Target (nucleoside 2-deoxyribosyltransferase, from Candidatus Nealsonbacteria bacterium RIFCSPHIGHO2_02_FULL_43_13): MKKTTIYLAGPLFGVADRHHNLLLARELERLGYAVILPQKEALKFFKDGKFDLVAVCESCLSDATKNDVVVANIDGSSADDGTSIEVGMAIFSKRNRYGSFLGQPLVICVRTDFRTASDREVGINAMFRLSDKIIEKPAYANSFEEVEKFYKELVQEIHEYILLRLGKI
Starting binder (a nanobody): QVKLQESGGGLVQPGGSLRLSCASSVPISSFTSVGWYRQAPGKQRELVAGILKNGDPVYADSVKGRFTISRDDAKNTVFLQMNSLTTEDTAVYYCNAMIIRGPDPYNYWGQGTQVTVSS

Backbone model:
Amino acid sequence: MKKTTIYLAGPLFGVADRHHNLLLARELERLGYAVILPQKEALKFFKDGKFDLVAVCESCLSDATKNDVVVANIDGSSADDGTSIEVGMAIFSKRNRYGSFLGQPLVICVRTDFRTASDREVGINAMFRLSDKIIEKPAYANSFEEVEKFYKELVQEIHEYILLRLGKI
Amino acid sequence: QVKLQESGGGLVQPGGSLRLSCASSVPISSFTSVGWYRQAPGKQRELVAGILKNGDPVYADSVKGRFTISRDDAKNTVFLQMNSLTTEDTAVYYCNAMIIRGPDPYNYWGQGTQVTVSS
């Protein structure tokens, strides 16, 4: 039986981002998803002590357009550049049927950044509103226990939306 | 035990409107999602519209702008307002309610109501 695949788009160059990605992937995998985690997938292109960065980028764009679901972290005063490109390509591949393709990925953007857009100092770029869903779940967790609960609740919201849209896991 | 009962289907001319209702034997606020699927002859069952527990509506692309889903928690009822109907909307419409326990979805289905759009 084929598992529903999820590509995790998001920043991955700092330990906090990498840890966030690992926690999110773990909880989604516990729900039965096959998670494509770029920071792990990139190891395929590690050779002689360095990454082939072009190959990594090519792989990420392919994964962002060919999996069943993209879950994208759009936290920050502005979203990560690479994440924004991947989201844009996933939306374009679906909406315009570029390459004779009907568009596969359900594109879900997640904002856990608790800074409000109501005063216009921090917000969600309008281009992300072309995604299938934006989940806004402000993160106020201040303990390891609260962090664990936060991730379980976040992936539960993602899971509920996927099941409604795709009818299966 | 959950029971769902659809009503409001029927025959309508192109451009017309119908309003489907789904009554639940248990509070609809207890479900993870409630909504409508349809199945046309020779085709697979497909999502038409749903409402997540937080109230967020979800629509299939083919019905956006024409169909409106709503719910009345006090009446334990989900509604689908279907406007600007075309022959492509002809199908059996099924009410669905979903509960998730752990990772596992549990789906409840009504018996279905026929919607026929014909001149």

The target belongs to a family of enzymes that move a deoxyribose sugar from one nucleobase to another. Nothing here was tested at the bench: the structures and the binding effects alike are computational predictions. Residues are numbered sequentially along each chain, so the nanobody numbers do not follow an antibody numbering scheme.

The modelled site is built mostly from the target's C-terminal end. A helix supplies Q156, H159, E160, Y161, L163, L164 and R165, and the tail that follows supplies G167, K168 and I169. L31, from another helix, and K133, from a strand, lie at the edges. The surface is therefore mixed: greasy leucines, charged side chains and exposed backbone.

The starting nanobody meets it with all three CDRs and some framework. In CDR1, T32 contacts E160. In CDR2, L52 lies against E160 and L164, V58 touches Y161, L164 and R165, and D56 forms a salt bridge with K133. In CDR3, M98, I100 and P105 all reach L163, I100 also touches H159 and E160, and P103 contacts L31 while its backbone hydrogen-bonds to H159. Framework residues Y37 and L47 contact L164, and L47 also reaches R165.

Below, the template is the best design so far. Each candidate is made from it and replaces it only if the predictions rank the candidate higher.

## L52M and V58A

This candidate carries two CDR2 mutations, L52M and V58A. The modelled interaction gets stronger, and the candidate becomes the template. M52 keeps the contacts of L52, with the target's E160 and L164. A58, by contrast, gives up most of V58's contact with Y161, L164 and R165, as expected of such a small side chain. Elsewhere, the backbone of G102 gains a hydrogen bond to Q156, while I100 loses H159. The contacts do not show which mutation helps, or why losing contact at position 58 is tolerated.

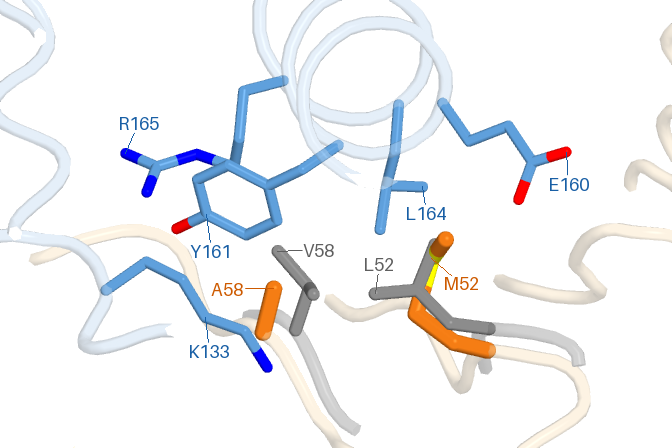
Close-up of L52M and V58A, with the old side chains in gray, the new ones in orange and the target's K133, E160, Y161, L164 and R165 in blue. Only one of the repeated predictions is pictured each time, with dashes for its possible hydrogen bonds; a bond that most other predictions lack is treated as absent in the text.

## P105Y

The next mutation, P105Y, is in CDR3. The modelled interaction again gets stronger, and Y105 joins the template. P105 touches only the target's L163. Y105 keeps that contact, adds K168 and I169, and uses its side chain to hydrogen-bond to the backbone of I169. Nearby, M98 now touches G167, the N107 side chain bonds to the backbone of G167, and the G102 backbone bonds to H159. A likely reason is that tyrosine offers both a broad aromatic face and a polar hydroxyl to a tail that has greasy and polar parts.

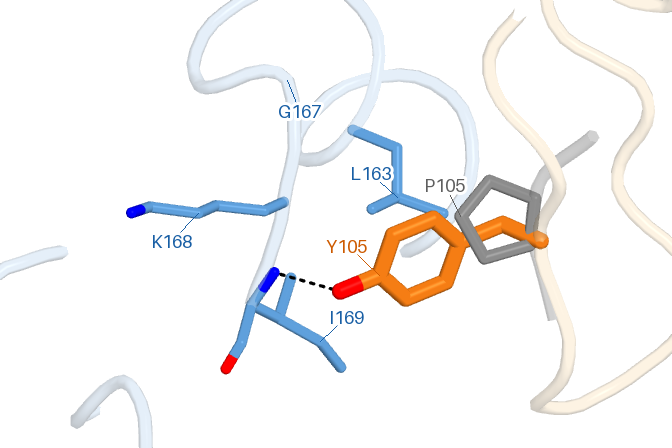
Close-up of P105Y beside the target's L163, G167, K168 and I169.

## A58Y and P103Y

Here a tyrosine enters CDR2 through A58Y and another enters CDR3 through P103Y. The modelled interaction becomes much weaker, so the template stays as it was. In the template, A58 makes only slight contact, whereas P103 touches the target's L31 and hydrogen-bonds through its backbone to H159. The model cannot place this candidate reliably, so no new contacts can be read for either tyrosine. The bulk of Y103 may not fit where the compact proline sits, but the pair does not show which mutation does the harm.

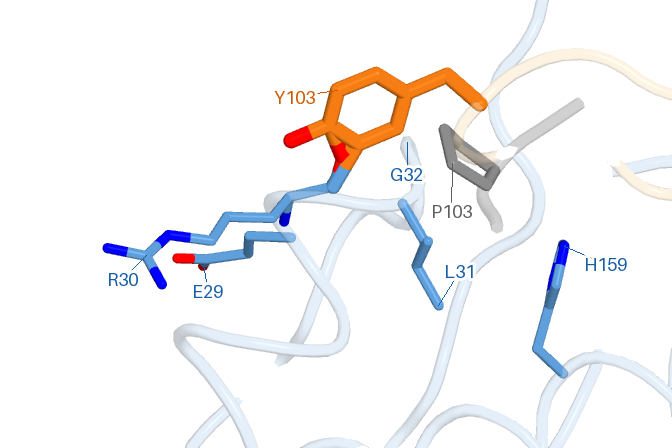
Close-up of P103Y near the target's E29, R30, L31, G32 and H159.

## G50Y and I51L

Two neighbours in CDR2 change together, G50Y and I51L. The prediction is a much weaker modelled interaction, and the template is kept. G50 and I51 each lie only at the fringe of L164. Y50 does gain a firm contact with that leucine, but L51 has no lasting one, and the whole binder shifts on the target. The shift costs T32 and M52 their contacts with E160, and D56 its salt bridge with K133. Perhaps the large ring at position 50 forces the loop away, though I51L could contribute.

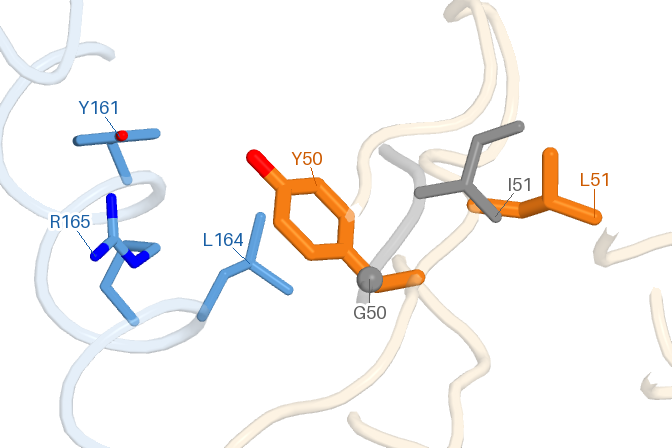
Close-up of G50Y and I51L with the target's Y161, L164 and R165.

## A58Y and I100V

A58Y returns, now paired with I100V in CDR3. This time the modelled interaction gets stronger, and both mutations enter the template. Y58 lies against the target's R165, where A58 had made little contact. V100, one carbon smaller than isoleucine, keeps the contacts with E160 and L163. One loss comes with the change: the Y37 side chain no longer hydrogen-bonds to the backbone of L164. An aromatic ring beside a positively charged arginine is a plausible source of the gain, but the two mutations are not separated.

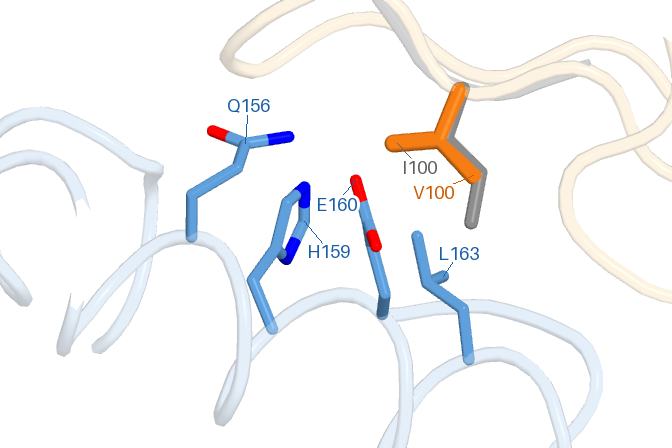
Close-up of I100V beside the target's Q156, H159, E160 and L163.

## G50Y and Y105V

This candidate combines G50Y in CDR2 with Y105V in CDR3. The modelled interaction gets much weaker, and the template does not change. Y105 had been touching L163, K168 and I169 and hydrogen-bonding to the backbone of I169; valine has no polar group with which to replace that bond. G50 had offered only slight contact with L164. The predicted pose is too uncertain to show what either new side chain does, and the blame cannot be divided between them.

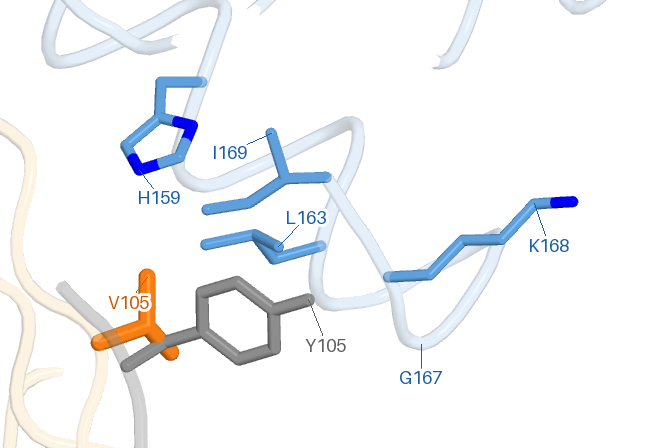
Close-up of Y105V near the target's H159, L163, G167, K168 and I169.

## G50Q

G50Q is a single mutation, which tests position 50 by itself. The modelled interaction is again much weaker, and the template stands. The glycine makes only marginal contact with L164, so little direct contact is at stake. With glutamine there, the model no longer settles on a dependable pose. The likeliest reading is that this spot has little room for a side chain, since glycine has none and glutamine is fairly long.

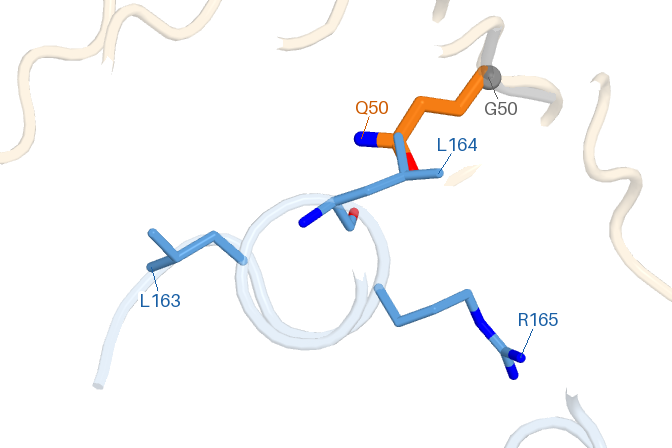
Close-up of G50Q, laid onto the template's pose, with the target's L163, L164 and R165.

## V34P

In CDR1, V34P replaces a residue at the margin of the interface. The modelled interaction gets weaker, and V34 is retained. V34 comes only slightly near the target's L164, and P34 has no steady contact at all. So small a loss hardly explains the result. Proline's rigid ring may instead disturb the shape of the loop, though the contacts do not show this.

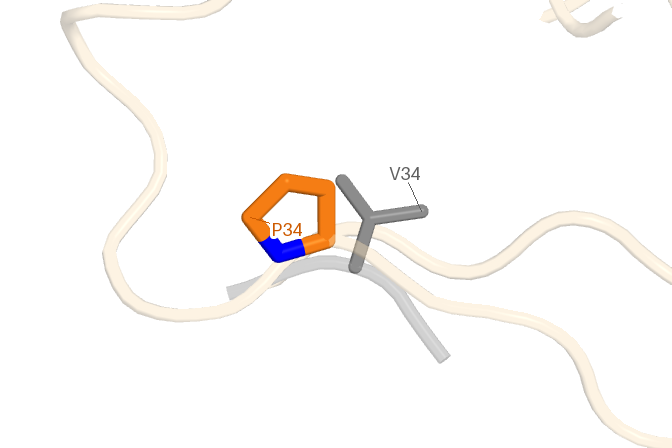
Close-up of V34P, where no target residue is close enough to be drawn.

## T32L and S33H

Two adjacent CDR1 residues change here, T32L and S33H. The modelled interaction becomes much weaker, leaving the template in place. T32 touches the target's E160 and S33 touches L164, both through small, polar side chains. After the change the model gives no trustworthy placement, so neither new contact can be described. Leucine cannot offer the charged E160 a polar group, and histidine is much larger than serine; either could matter, and the pair does not separate them.

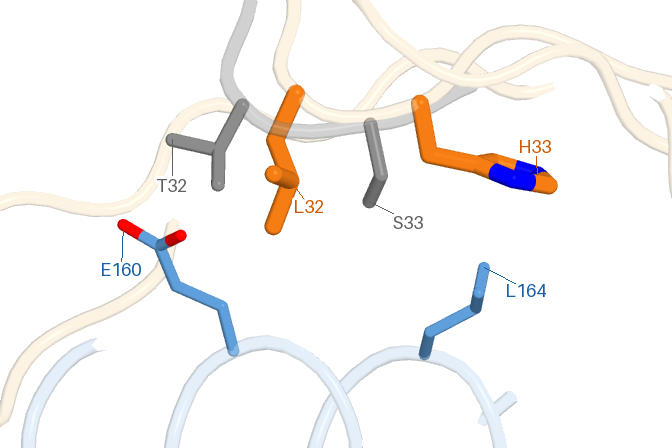
Close-up of T32L and S33H with the target's E160 and L164.

## V100M

V100M puts a longer side chain at the centre of CDR3. On its own it makes the modelled interaction much weaker, so V100 remains. The valine sits against the target's E160 and L163. For methionine the model finds no reliable pose, and its contacts are unknown. Since isoleucine was also accommodated here, greasiness is not the issue; methionine's longer, more flexible chain may simply suit the space less well.

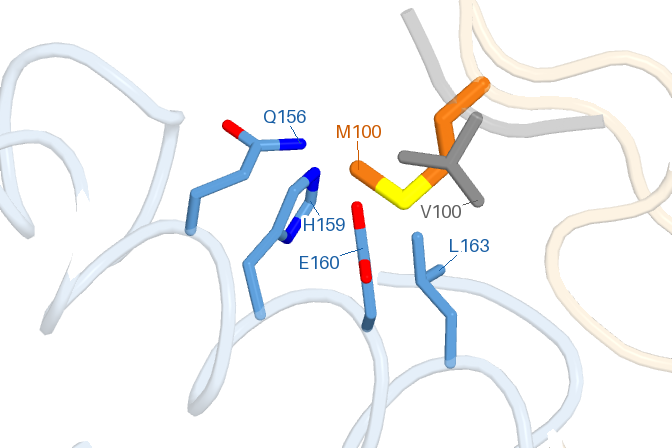
Close-up of V100M, laid onto the template's pose, near the target's Q156, H159, E160 and L163.

## V34T and N107R

This candidate joins V34T in CDR1 to N107R in CDR3. The modelled interaction is essentially unchanged, and the template is kept. T34 has no steady contact. R107 exchanges N107's side-chain hydrogen bond to the backbone of G167 for bonds to the backbone of L163 and K168, and it also touches I169. Y37 and R45 gain contact with I169, and M98 gains L164. Against this, L47 loses R165, M98 loses G167, and the G102 backbone loses its bond to Q156. Gains and losses appear to balance, and arginine's positive charge beside K168 may offset some of its added reach.

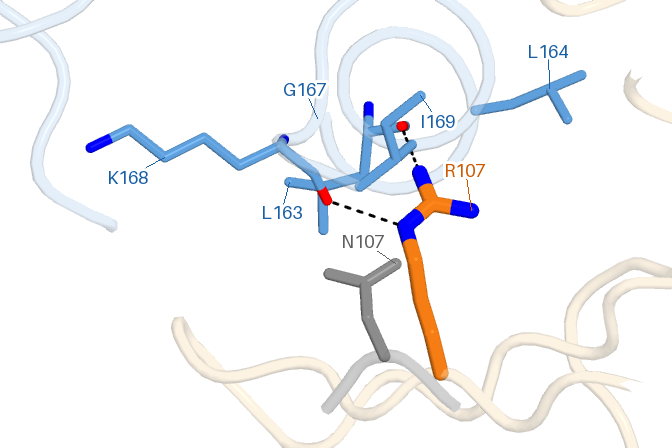
Close-up of N107R among the target's L163, L164, G167, K168 and I169.

## T32Y

T32Y tests position 32 alone. The modelled interaction gets much weaker, and threonine stays. T32 rests against the target's E160; with tyrosine the model offers no pose firm enough to interpret. Tyrosine keeps a hydroxyl, so polarity alone does not seem to be enough. Its far greater size is the more likely problem.

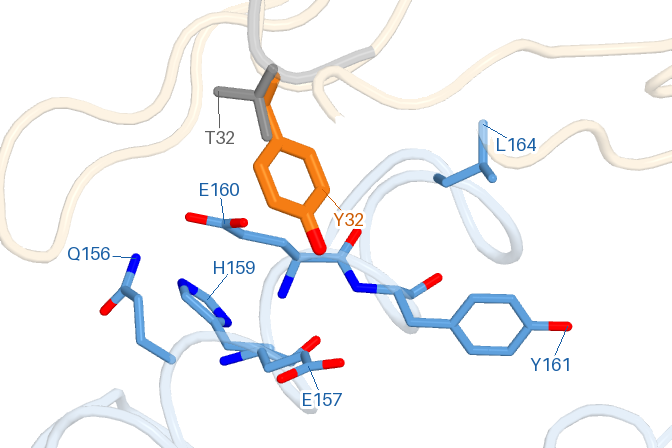
Close-up of T32Y, laid onto the template's pose, with the target's Q156, E157, H159, E160, Y161 and L164.

## S33M and Y58T

S33M in CDR1 comes together with Y58T in CDR2. The modelled interaction gets weaker, so neither mutation is carried forward. M33 keeps S33's contact with L164 and adds E160. T58 gives up R165 and touches L164 instead. The Y37 side chain regains its hydrogen bond to the backbone of L164, but M52 loses L164 and M98 loses G167. Losing the aromatic ring beside R165 may matter most, though S33M could share the cost.

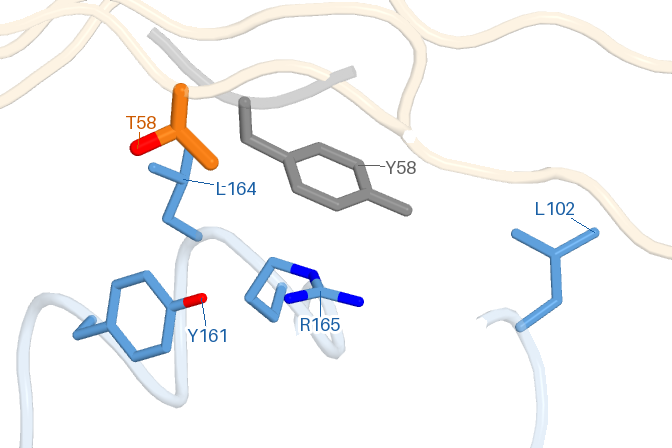
Close-up of Y58T with the target's L102, Y161, L164 and R165.

## Y105F

Y105F removes a single hydroxyl from the template's tyrosine. The modelled interaction gets weaker, and Y105 is kept. F105 still touches L163, K168 and I169, but the side-chain hydrogen bond to the backbone of I169 is gone, and M98 loses G167. Because the ring and its contacts remain, the result suggests that the hydroxyl contributes to the predicted binding.

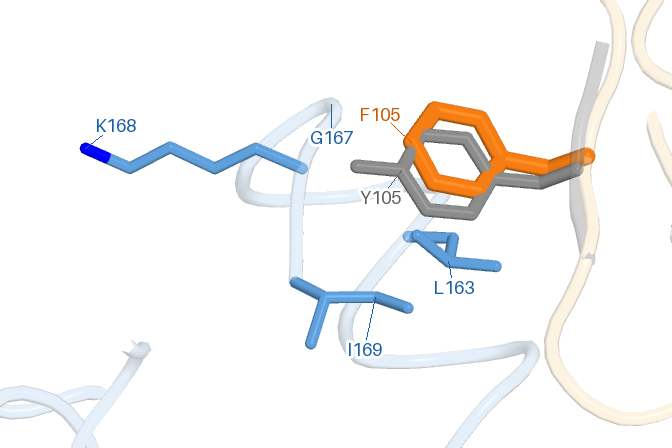
Close-up of Y105F beside the target's L163, G167, K168 and I169.

## G102S and P103Y

Two neighbours in CDR3 change, G102S and P103Y. The modelled interaction gets much weaker, and the template is unaltered. G102 hydrogen-bonds through its backbone to Q156 and H159; P103 touches L31 and also bonds to H159 through its backbone. The candidate's pose is too uncertain to say whether any of this survives. Added bulk in a stretch that relies on close backbone contact is a reasonable suspect, but the two changes cannot be told apart.

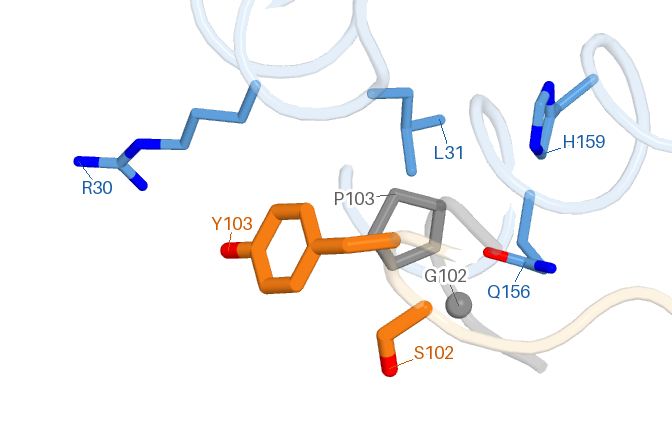
Close-up of G102S and P103Y, laid onto the template's pose, with the target's R30, L31, Q156 and H159.

## D56E

D56E lengthens an acidic side chain in CDR2. The modelled interaction stays about the same, and D56 is retained. Both aspartate and glutamate form the salt bridge with the target's K133. The shared negative charge probably explains why the exchange makes so little difference.

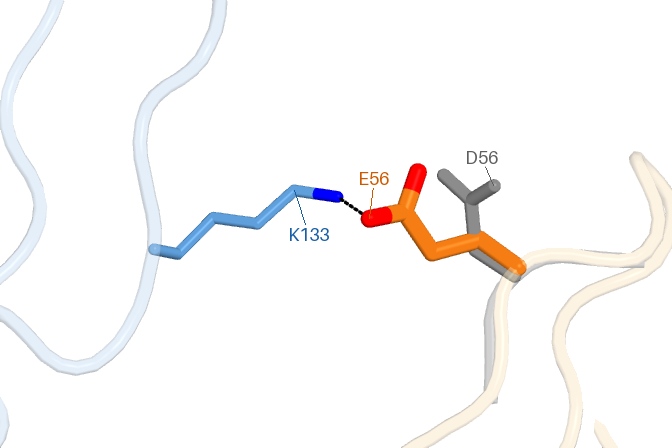
Close-up of D56E and the target's K133.

## The final design

The best design is the template that emerged from A58Y and I100V. It differs from the starting binder by L52M, V58Y, I100V and P105Y, and its modelled interaction is much stronger than the start's.

Final binder: QVKLQESGGGLVQPGGSLRLSCASSVPISSFTSVGWYRQAPGKQRELVAGIMKNGDPYYADSVKGRFTISRDDAKNTVFLQMNSLTTEDTAVYYCNAMIVRGPDYYNYWGQGTQVTVSS

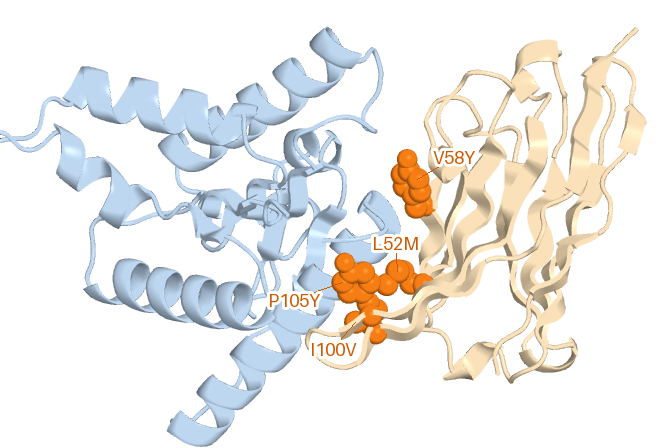
The whole final complex, with the target in pale blue, the binder in pale orange and the side chains that differ from the start as orange spheres.

## What this target wants from a binder

The predictions favor a binder that grips the C-terminal helix and tail with CDR3 while CDR1 and CDR2 hold the helix from the side. The clearest lesson is at position 105, where tyrosine beats both proline and phenylalanine in single changes: the tail rewards an aromatic ring that also carries a hydroxyl. Position 100 suits a compact, branched, greasy residue against E160 and L163, and methionine is best avoided.

Position 56 needs a negative charge for K133, and either acid serves. Position 32 favors threonine, small and polar, beside E160. Position 58 seems to gain from tyrosine near R165, although every change there came with another. Methionine at 52 fits E160 and L164, but its own benefit was never isolated.

Position 50 should stay glycine, as glutamine alone is enough to spoil the prediction. Proline at 34 is also disfavored. G102 and P103 are best left alone, since their backbones bond to the helix and both candidates with Y103 fare badly, though never with that mutation by itself.